A tryptophan, set in a short helix among glutamates and a tyrosine, marks the binding site on this NAD-P-binding protein from Agaricomycetes. An 80-residue minibinder lies against that helix and the surrounding loops. All structures and outcomes here are computed predictions, and experiments might show something different.

Target sequence: MAPPVEDLPVAVRHDVYPFIDPKEDYTRQTYKGKVVFVTGASRGIGEEIAVTYARAGALVVLAARKQQTLDDVTATIRRHAADAQVLTVPTDVTQPKQVQAAVKAAIDAFGRLDVCIANAGTASHWDRPFAERDAEEWWNVMEVNFRGVYNVAHFATPYLAKTKGYMVAVSSTAAQSRIIYSSSYSVSKHATGRFLEFVQLEYPDVKVFSVHPGTIKTEMVMEHNPEWEEYLVDTTQLPACTILYLTSGKVDWLSGKFVSANWDLQEVIDKYKGSIIESGALVNRFHLPKL

Starting binder: GKNFTPKEKKNIRLILFQLLNVRLDSAFERREHGSDPADVMETVRRIRKIAKKLKAKSEADDPELVALLDEMFRRLGEFD

In silico complex, binder last:
């Protein structure tokens, strides 16, 4: 028997659509005075998230490993929002002391923290059984993808609780699926989902989301899976605008749950809000047989 | 970059097939739950496009994957 399909039967989106269109956020400056911390901010999805929040008026803190690439993103932000307040902090998310220093720098500069986007991530090649892989290579994916999320949450969550803020982790449908040869990546994204449930449980004023960003042509994915190019057609704006909507306060009832940027969010709300809440859906569960 | 061996390329292509198969299963579920037919057909069109390219790349050296893709095309035809 095939495993159950773990996807909502809503329209599939590949780019920004009217319901999540950030035009009003840019015009009204809906994030003015909000402080947004983004890891993996120097390229790809993280860069677009940072640009999107800055255009909406946020003060942005950019964390990634290299200062030069953070300076490049700052310049991109300034082309779209000339007056944007940007702090750059070179940060390796696998290093707790560096993440602690980055969060402290954000607080020292801006006095608060309203949104954290844990986006830093890596993968292995999905090309062999796990026991044929170097053990340290396998664990490096867990270090970046899971420990990196934990380190951000460890130091940021107390500040987010003070502002009734948001923690978003960039996840994947791999958190749910059982694709062969993907175990380090898939396990890391699965673990992230459960961990965010505990962030919400222990800090109930903090809203949390685990977000599949779509299938996006990024440098990371192309390096590891060059045969997938035609599959990778979603825009970086799709997850960036989806995440901006999720942290707006309009859908706090989704806190604790997995959300795919490929789902038409209006349909999710209109058709499934009641049943998601009633059944406690969109979280990983131990499946029981029919009793 | 890494230069992939023929076996590694075959495995990477098999993973892409599995990802397409997940999308195809979802397309059947969307049809069964009354999703907009135009959205379902766009998903089917995208799967078909990628599967055609994947088959073309695999024809010389992976008859087992070609057979799997031929069955996927048969399943895609159930939407016609």
């Amino acid at each position: 028997m095939a495993p159950p399909v773990e996807d909502l039967p809503v329209a599939v989106r590949h780019d920004v659509y009217p319901f999540i269109d950030p035009k009003e956020d840019y015009t009204r400056q809906t994030y003015k005075g909000k402080v947004v911390f983004v890891t993996g901010a120097s390229r790809g999805i993280g860069e677009e998230i940072a640009v999107t929040y800055a255009r909406a008026g946020a003060l942005v803190v950019l964390a990634a490993r290299k200062q030069q690439t953070l300076d490049d993103v700052t310049a991109t932000i300034r082309r779209h929002a000339a007056d944007a307040q940007v702090l750059t902090v070179p940060t390796d998310v696998t290093q707790p002391k560096q993440v602690q220093a980055a969060v402290k720098a954000a607080i020292d500069a801006f006095g608060r923290l309203d949104v954290c986007i844990a986006n830093a991530g890596t993968a292995s090649h999905w090309d062999r059984p796990f026991a044929e892989r170097d053990a340290e290579e396998w664990w490096n994916v867990m270090e970046v993808n899971f420990r990196g999320v934990y380190n951000v949450a460890h130091f940021a969550t107390p500040y987010l609780a003070k502002t009734k803020g948001y923690m978003v982790a960039v996840s994947s449908t791999a958190a749910q699926s059982r694709i062969i040869y993907s175990s380090s990546y898939s396990v890391s994204k699965h673990a992230t989902g459960r961990f965010l449930e505990f962030v919400q449980l222990e800090y109930p004023d903090v809203k949390v989301f685990s977000v599949h960003p779509g299938t996006i042509k990024t440098e990371m994915v192309m390096e590891h899976n060059p045969e997938w190019e035609e599959y990778l057609v979603d825009t970086t704006q799709l997850p960036a605008c989806t995440i901006l909507y999720l942290t707006s306060g309009k859908v706090d009832w989704l806190s604790g749950k997995f959300v795919s940027a490929n789902w038409d969010l209006q349909e999710v709300i209109d058709k499934y809000k009641g049943s998601i809440i009633e059944s406690g859906a969109l979280v990983n569960r131990f499946h029981l047989p029919k009793l | 970059g890494k230069n992939f061996t023929p076996k590694e390329k075959k495995n990477i292509r098999l993973i892409l097939f599995q990802l397409l198969n997940v999308r195809l299963d979802s397309a059947f579920e969307r049809r069964e739950h009354g999703s907009d037919p135009a959205d379902v057909m766009e998903t089917v069109r995208r799967i078909r496009k990628i599967a055609k390219k994947l088959k073309a790349k695999s024809e010389a050296d992976d008859p087992e994957l070609v057979a799997l893709l031929d069955e996927m095309f048969r399943r895609l035809g159930e939407f016609d």

Each round mutates the parent sequence, the best binder so far. Target residues are always labelled as such; all others are the binder's.

## Round 1: Asn11 and Leu16

With valine in place of Asn11 and asparagine in place of Leu16, predicted binding moves downward. Valine cannot keep the hydrogen bond from Asn11 to the backbone of target Asp127. Asn16 bonds to target Asn225 but gives up leucine's contact with target Tyr231, while Ile12 loses its contacts. Either mutation could be responsible.

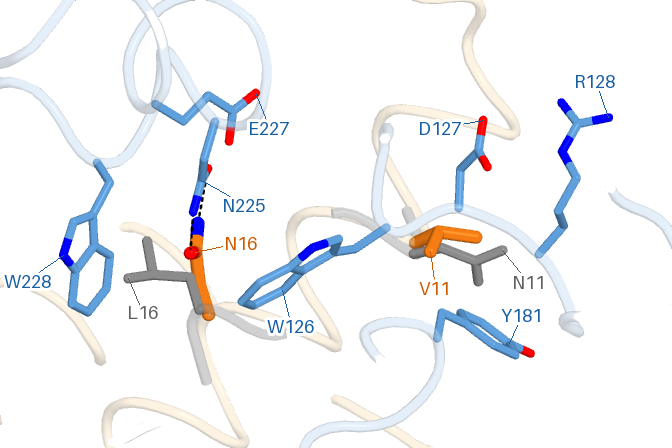
Valine in place of Asn11 and asparagine in place of Leu16 near target Asp127 and Trp228, with old side chains gray, new ones orange and target residues blue. Only one of the repeated predictions is pictured each time, with dashes for its possible hydrogen bonds; only those that persist from model to model count as bonds in the text.

## Round 2: Leu19

Consider valine in place of Leu19. It leaves predicted binding about the same, and the parent stays. The smaller side chain still reaches target Ile179, Trp228 and Tyr231, which suggests that this hydrophobic patch accepts more than one shape.

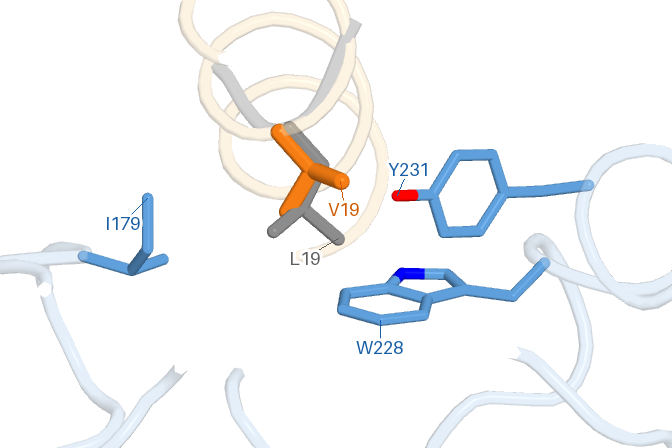
Valine in place of Leu19, with target Ile179, Trp228 and Tyr231.

## Round 3: Arg23 and His33

When it comes to leucine in place of Arg23 and tryptophan in place of His33, modelled binding gets worse. Arginine hydrogen-bonds to target Thr215 and lies against target Tyr231, whereas leucine finds no lasting partner. Tryptophan keeps histidine's contact with target Pro9, so position 23 is the likelier cause.

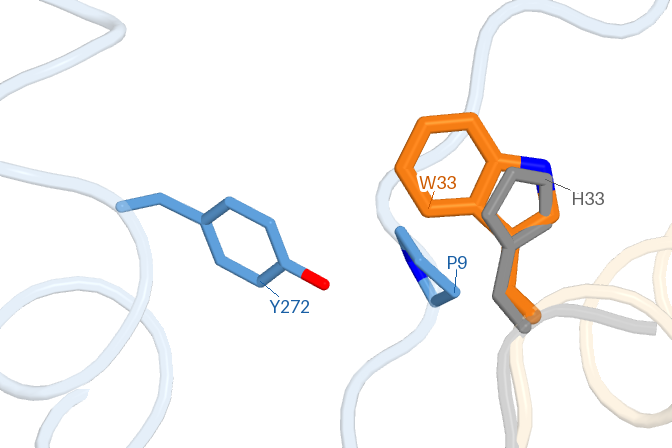
Tryptophan in place of His33, with target Pro9 and Tyr272.

## Round 4: Lys2 and Ser26

Histidine in place of Lys2 and leucine in place of Ser26: predicted binding deteriorates against the parent sequence. In the parent, Lys2 forms a salt bridge with target Asp127, and Ser26 hydrogen-bonds to target Asp7. Leucine lacks the hydroxyl for that bond, but the variant cannot be placed reliably, so its contacts are unknown.

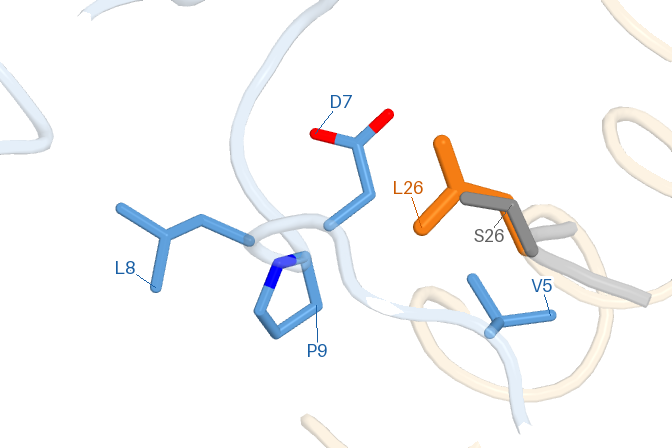
Leucine in place of Ser26, with target Val5, Asp7 and Pro9.

## Round 5: Ser26 and Ile50

With tyrosine in place of Ser26 and histidine in place of Ile50, expected binding falls steeply. The binding geometry is again uncertain. A bulky ring may not fit beside target Asp7, and polar histidine may poorly replace isoleucine against target Glu230 and Tyr231.

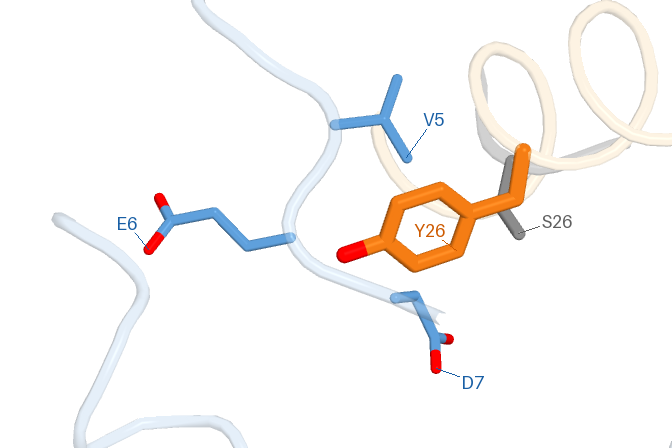
Tyrosine in place of Ser26, with target Val5, Glu6 and Asp7.

## Round 6: Arg23 and Glu29

Take tyrosine in place of Arg23 and tryptophan in place of Glu29. Together they hurt predicted binding. Tyr23 hydrogen-bonds to target Tyr231 instead of target Thr215, position 29 shifts from target Val5 to target Pro9, and Arg30 leaves target Val12. These exchanges single out neither mutation.

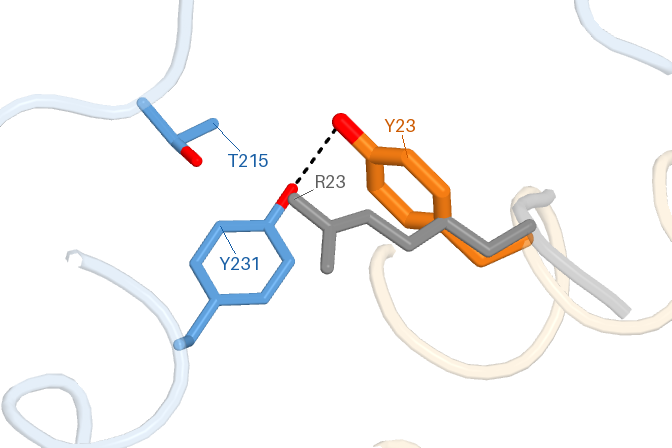
Tyrosine in place of Arg23, with target Thr215 and Tyr231.

## Round 7: Ile12

As for arginine in place of Ile12, modelled binding gets far better. Isoleucine sits between two acidic residues, target Asp127 and Glu227, without complementing their charge. Arginine forms salt bridges with both, which probably explains the gain, even though Arg13 and Lys57 lose their own bridges to target Glu227. This variant becomes the parent sequence.

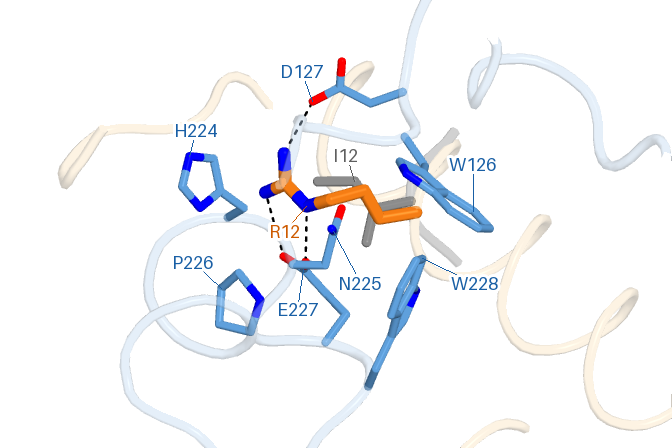
Arginine in place of Ile12, with target Asp127, Asn225 and Glu227.

## Round 8: Ser26 and Arg46

Glutamine in place of Ser26 and histidine in place of Arg46: computed binding weakens relative to the new parent. Glutamine preserves the hydrogen bond to target Asp7, while position 46 moves from target His14 to target Glu230, Tyr231 and Val233. The contacts do not readily explain the decline.

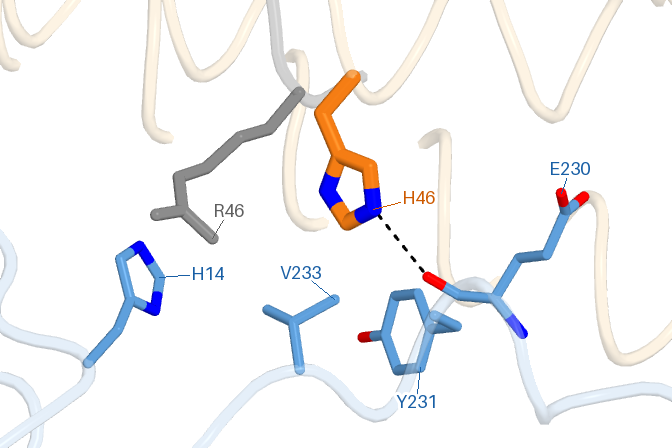
Histidine in place of Arg46, with target His14, Glu230, Tyr231 and Val233.

## Round 9: Leu19 and Asp39

With methionine in place of Leu19 and asparagine in place of Asp39, predicted binding moves upward. Flexible methionine stays against target Trp228 and Tyr231, though it leaves target Ile179. Asparagine removes a negative charge near target Glu267 and hydrogen-bonds to the backbone of target Val12. Reduced repulsion is a plausible cause, but neither mutation is tested alone. Both are carried forward.

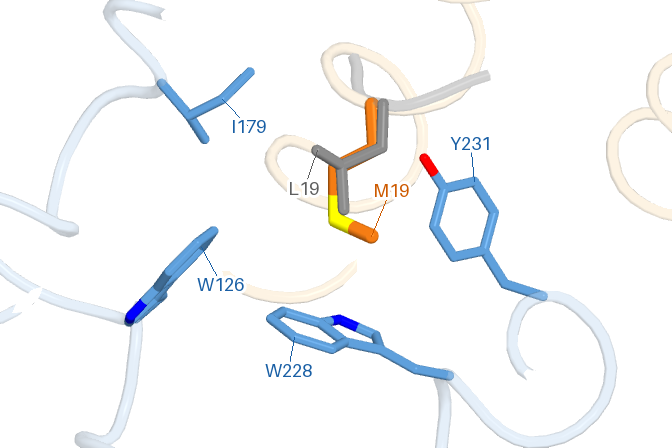
Methionine in place of Leu19, with target Ile179, Trp228 and Tyr231.

## Round 10: Leu16 and Gln18

Consider threonine in place of Leu16 and tyrosine in place of Gln18. The pair lowers expected binding. Threonine trades hydrophobic contact with target Tyr231 for a hydrogen bond to target Trp228, echoing the polar exchange in round 1. Tyrosine touches target Ile180 but loses glutamine's bond to its backbone.

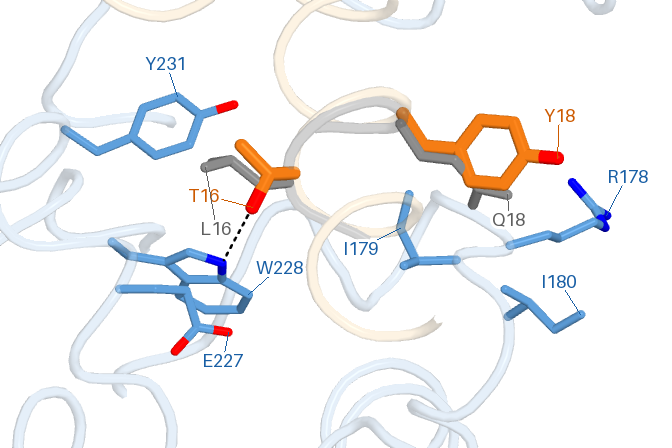
Threonine in place of Leu16 and tyrosine in place of Gln18, with target Ile180, Trp228 and Tyr231.

## Round 11: Glu8 and Asp25

When it comes to arginine in place of Glu8 and proline in place of Asp25, predicted binding gets far worse. No dependable arrangement of the complex emerges, so explanations are tentative. Arginine reverses the charge that pairs with target Arg128. Asp25 only grazes target Val5, but proline there could distort the binder's first helix.

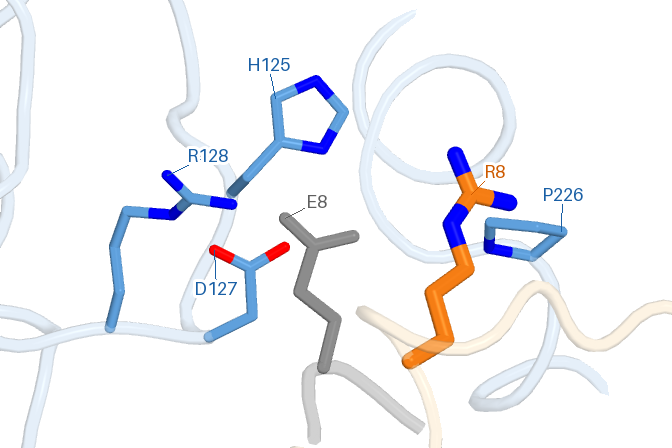
Arginine in place of Glu8, overlaid on the parent's pose near target Asp127 and Arg128.

## Round 12: Arg12

Histidine in place of Arg12: modelled binding deteriorates. Shorter and mostly uncharged, histidine still touches target Glu227 but loses the salt bridges to target Asp127 and Glu227. This supports the inference that a long, positive side chain suits the position.

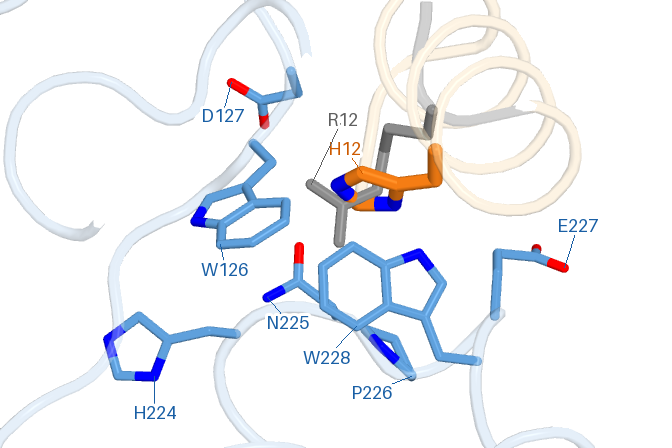
Histidine in place of Arg12, with target Asp127, Glu227 and Trp228.

## Round 13: Glu8

With tyrosine in place of Glu8, predicted binding shows no clear movement, and the parent is retained. Tyrosine rests against target Asp127 and Arg128. Losing the repulsion from the first may offset losing the salt bridge to the second.

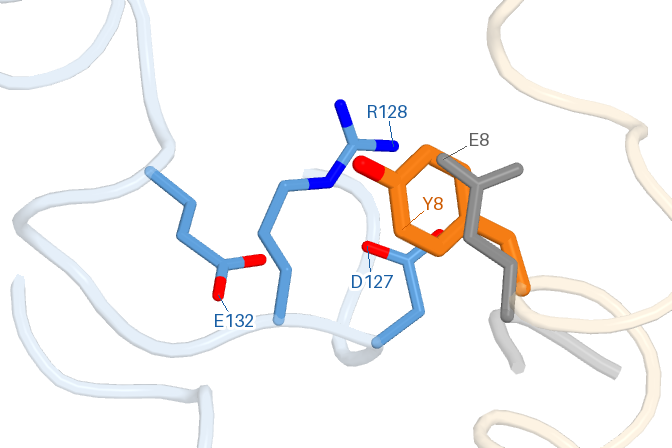
Tyrosine in place of Glu8, with target Asp127, Arg128 and Glu132.

## Round 14: Ile15 and Ser35

Take valine in place of both Ile15 and Ser35. The pair helps predicted binding. Val15 keeps isoleucine's contacts with target Trp126, Ile179, Ile180 and Tyr181, and Leu14 now reaches target Ile180. Val35 exchanges a hydrogen bond to the backbone of target Pro9 for contact with target Pro9, Val10 and Ala11. That nonpolar stretch may suit valine, although the credit cannot be divided. Both mutations enter the parent sequence.

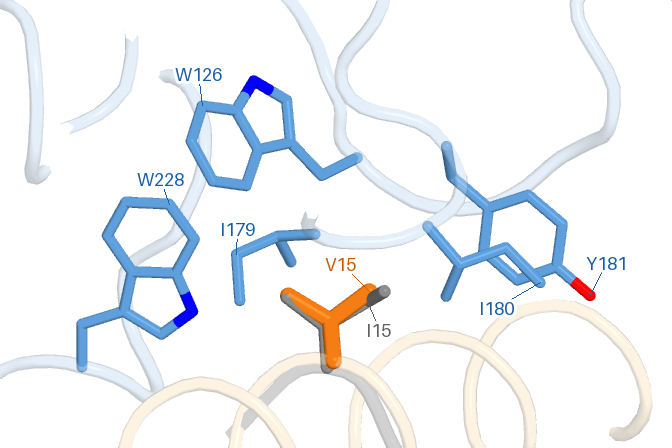
Valine in place of Ile15, with target Trp126, Ile179, Ile180 and Tyr181.

## Round 15: Asn21 and Arg23

As for glutamine in place of both Asn21 and Arg23, computed binding stays about where it was, and neither is kept. Position 21 has no persistent target contact in either form. Gln23 loses the bond to target Thr215 but still touches and hydrogen-bonds to target Tyr231, so a charge here appears dispensable.

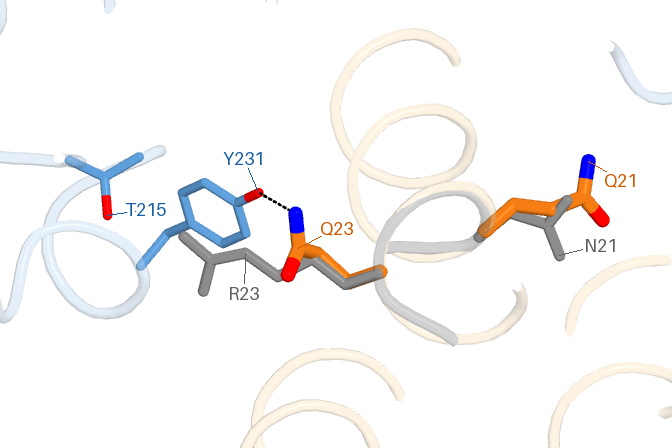
Glutamine in place of Asn21 and Arg23, with target Thr215 and Tyr231.

## What the predictions favor

The best design carries Arg12, Val15, Met19, Val35 and Asn39. It is predicted to bind far better than the start, with a confidently modelled interface.

Final binder: GKNFTPKEKKNRRLVLFQMLNVRLDSAFERREHGVDPANVMETVRRIRKIAKKLKAKSEADDPELVALLDEMFRRLGEFD

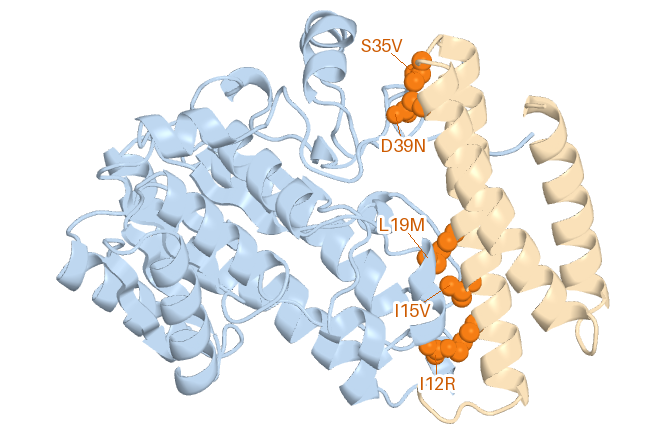
The final complex, with the target pale blue, the binder pale orange and side chains that differ from the start as orange spheres.

The binder's first helix carries most of the interface. The predictions most clearly favor arginine at position 12, between target Asp127 and Glu227. They also favor hydrophobic side chains at 15, 16 and 19 against the target's aromatic residues and isoleucines, and a flexible hydrogen-bond donor at 23. Paired mutations give less certain support for glutamine at 18, a small serine at 26, valine at 35 and a neutral amide at 39.

The changes to avoid, on the same predictions, are isoleucine or histidine at 12 and, judging only from pairs, polar residues at 16, leucine or tyrosine at 23, larger residues at 26, and a positive charge at 8 combined with proline in the first helix.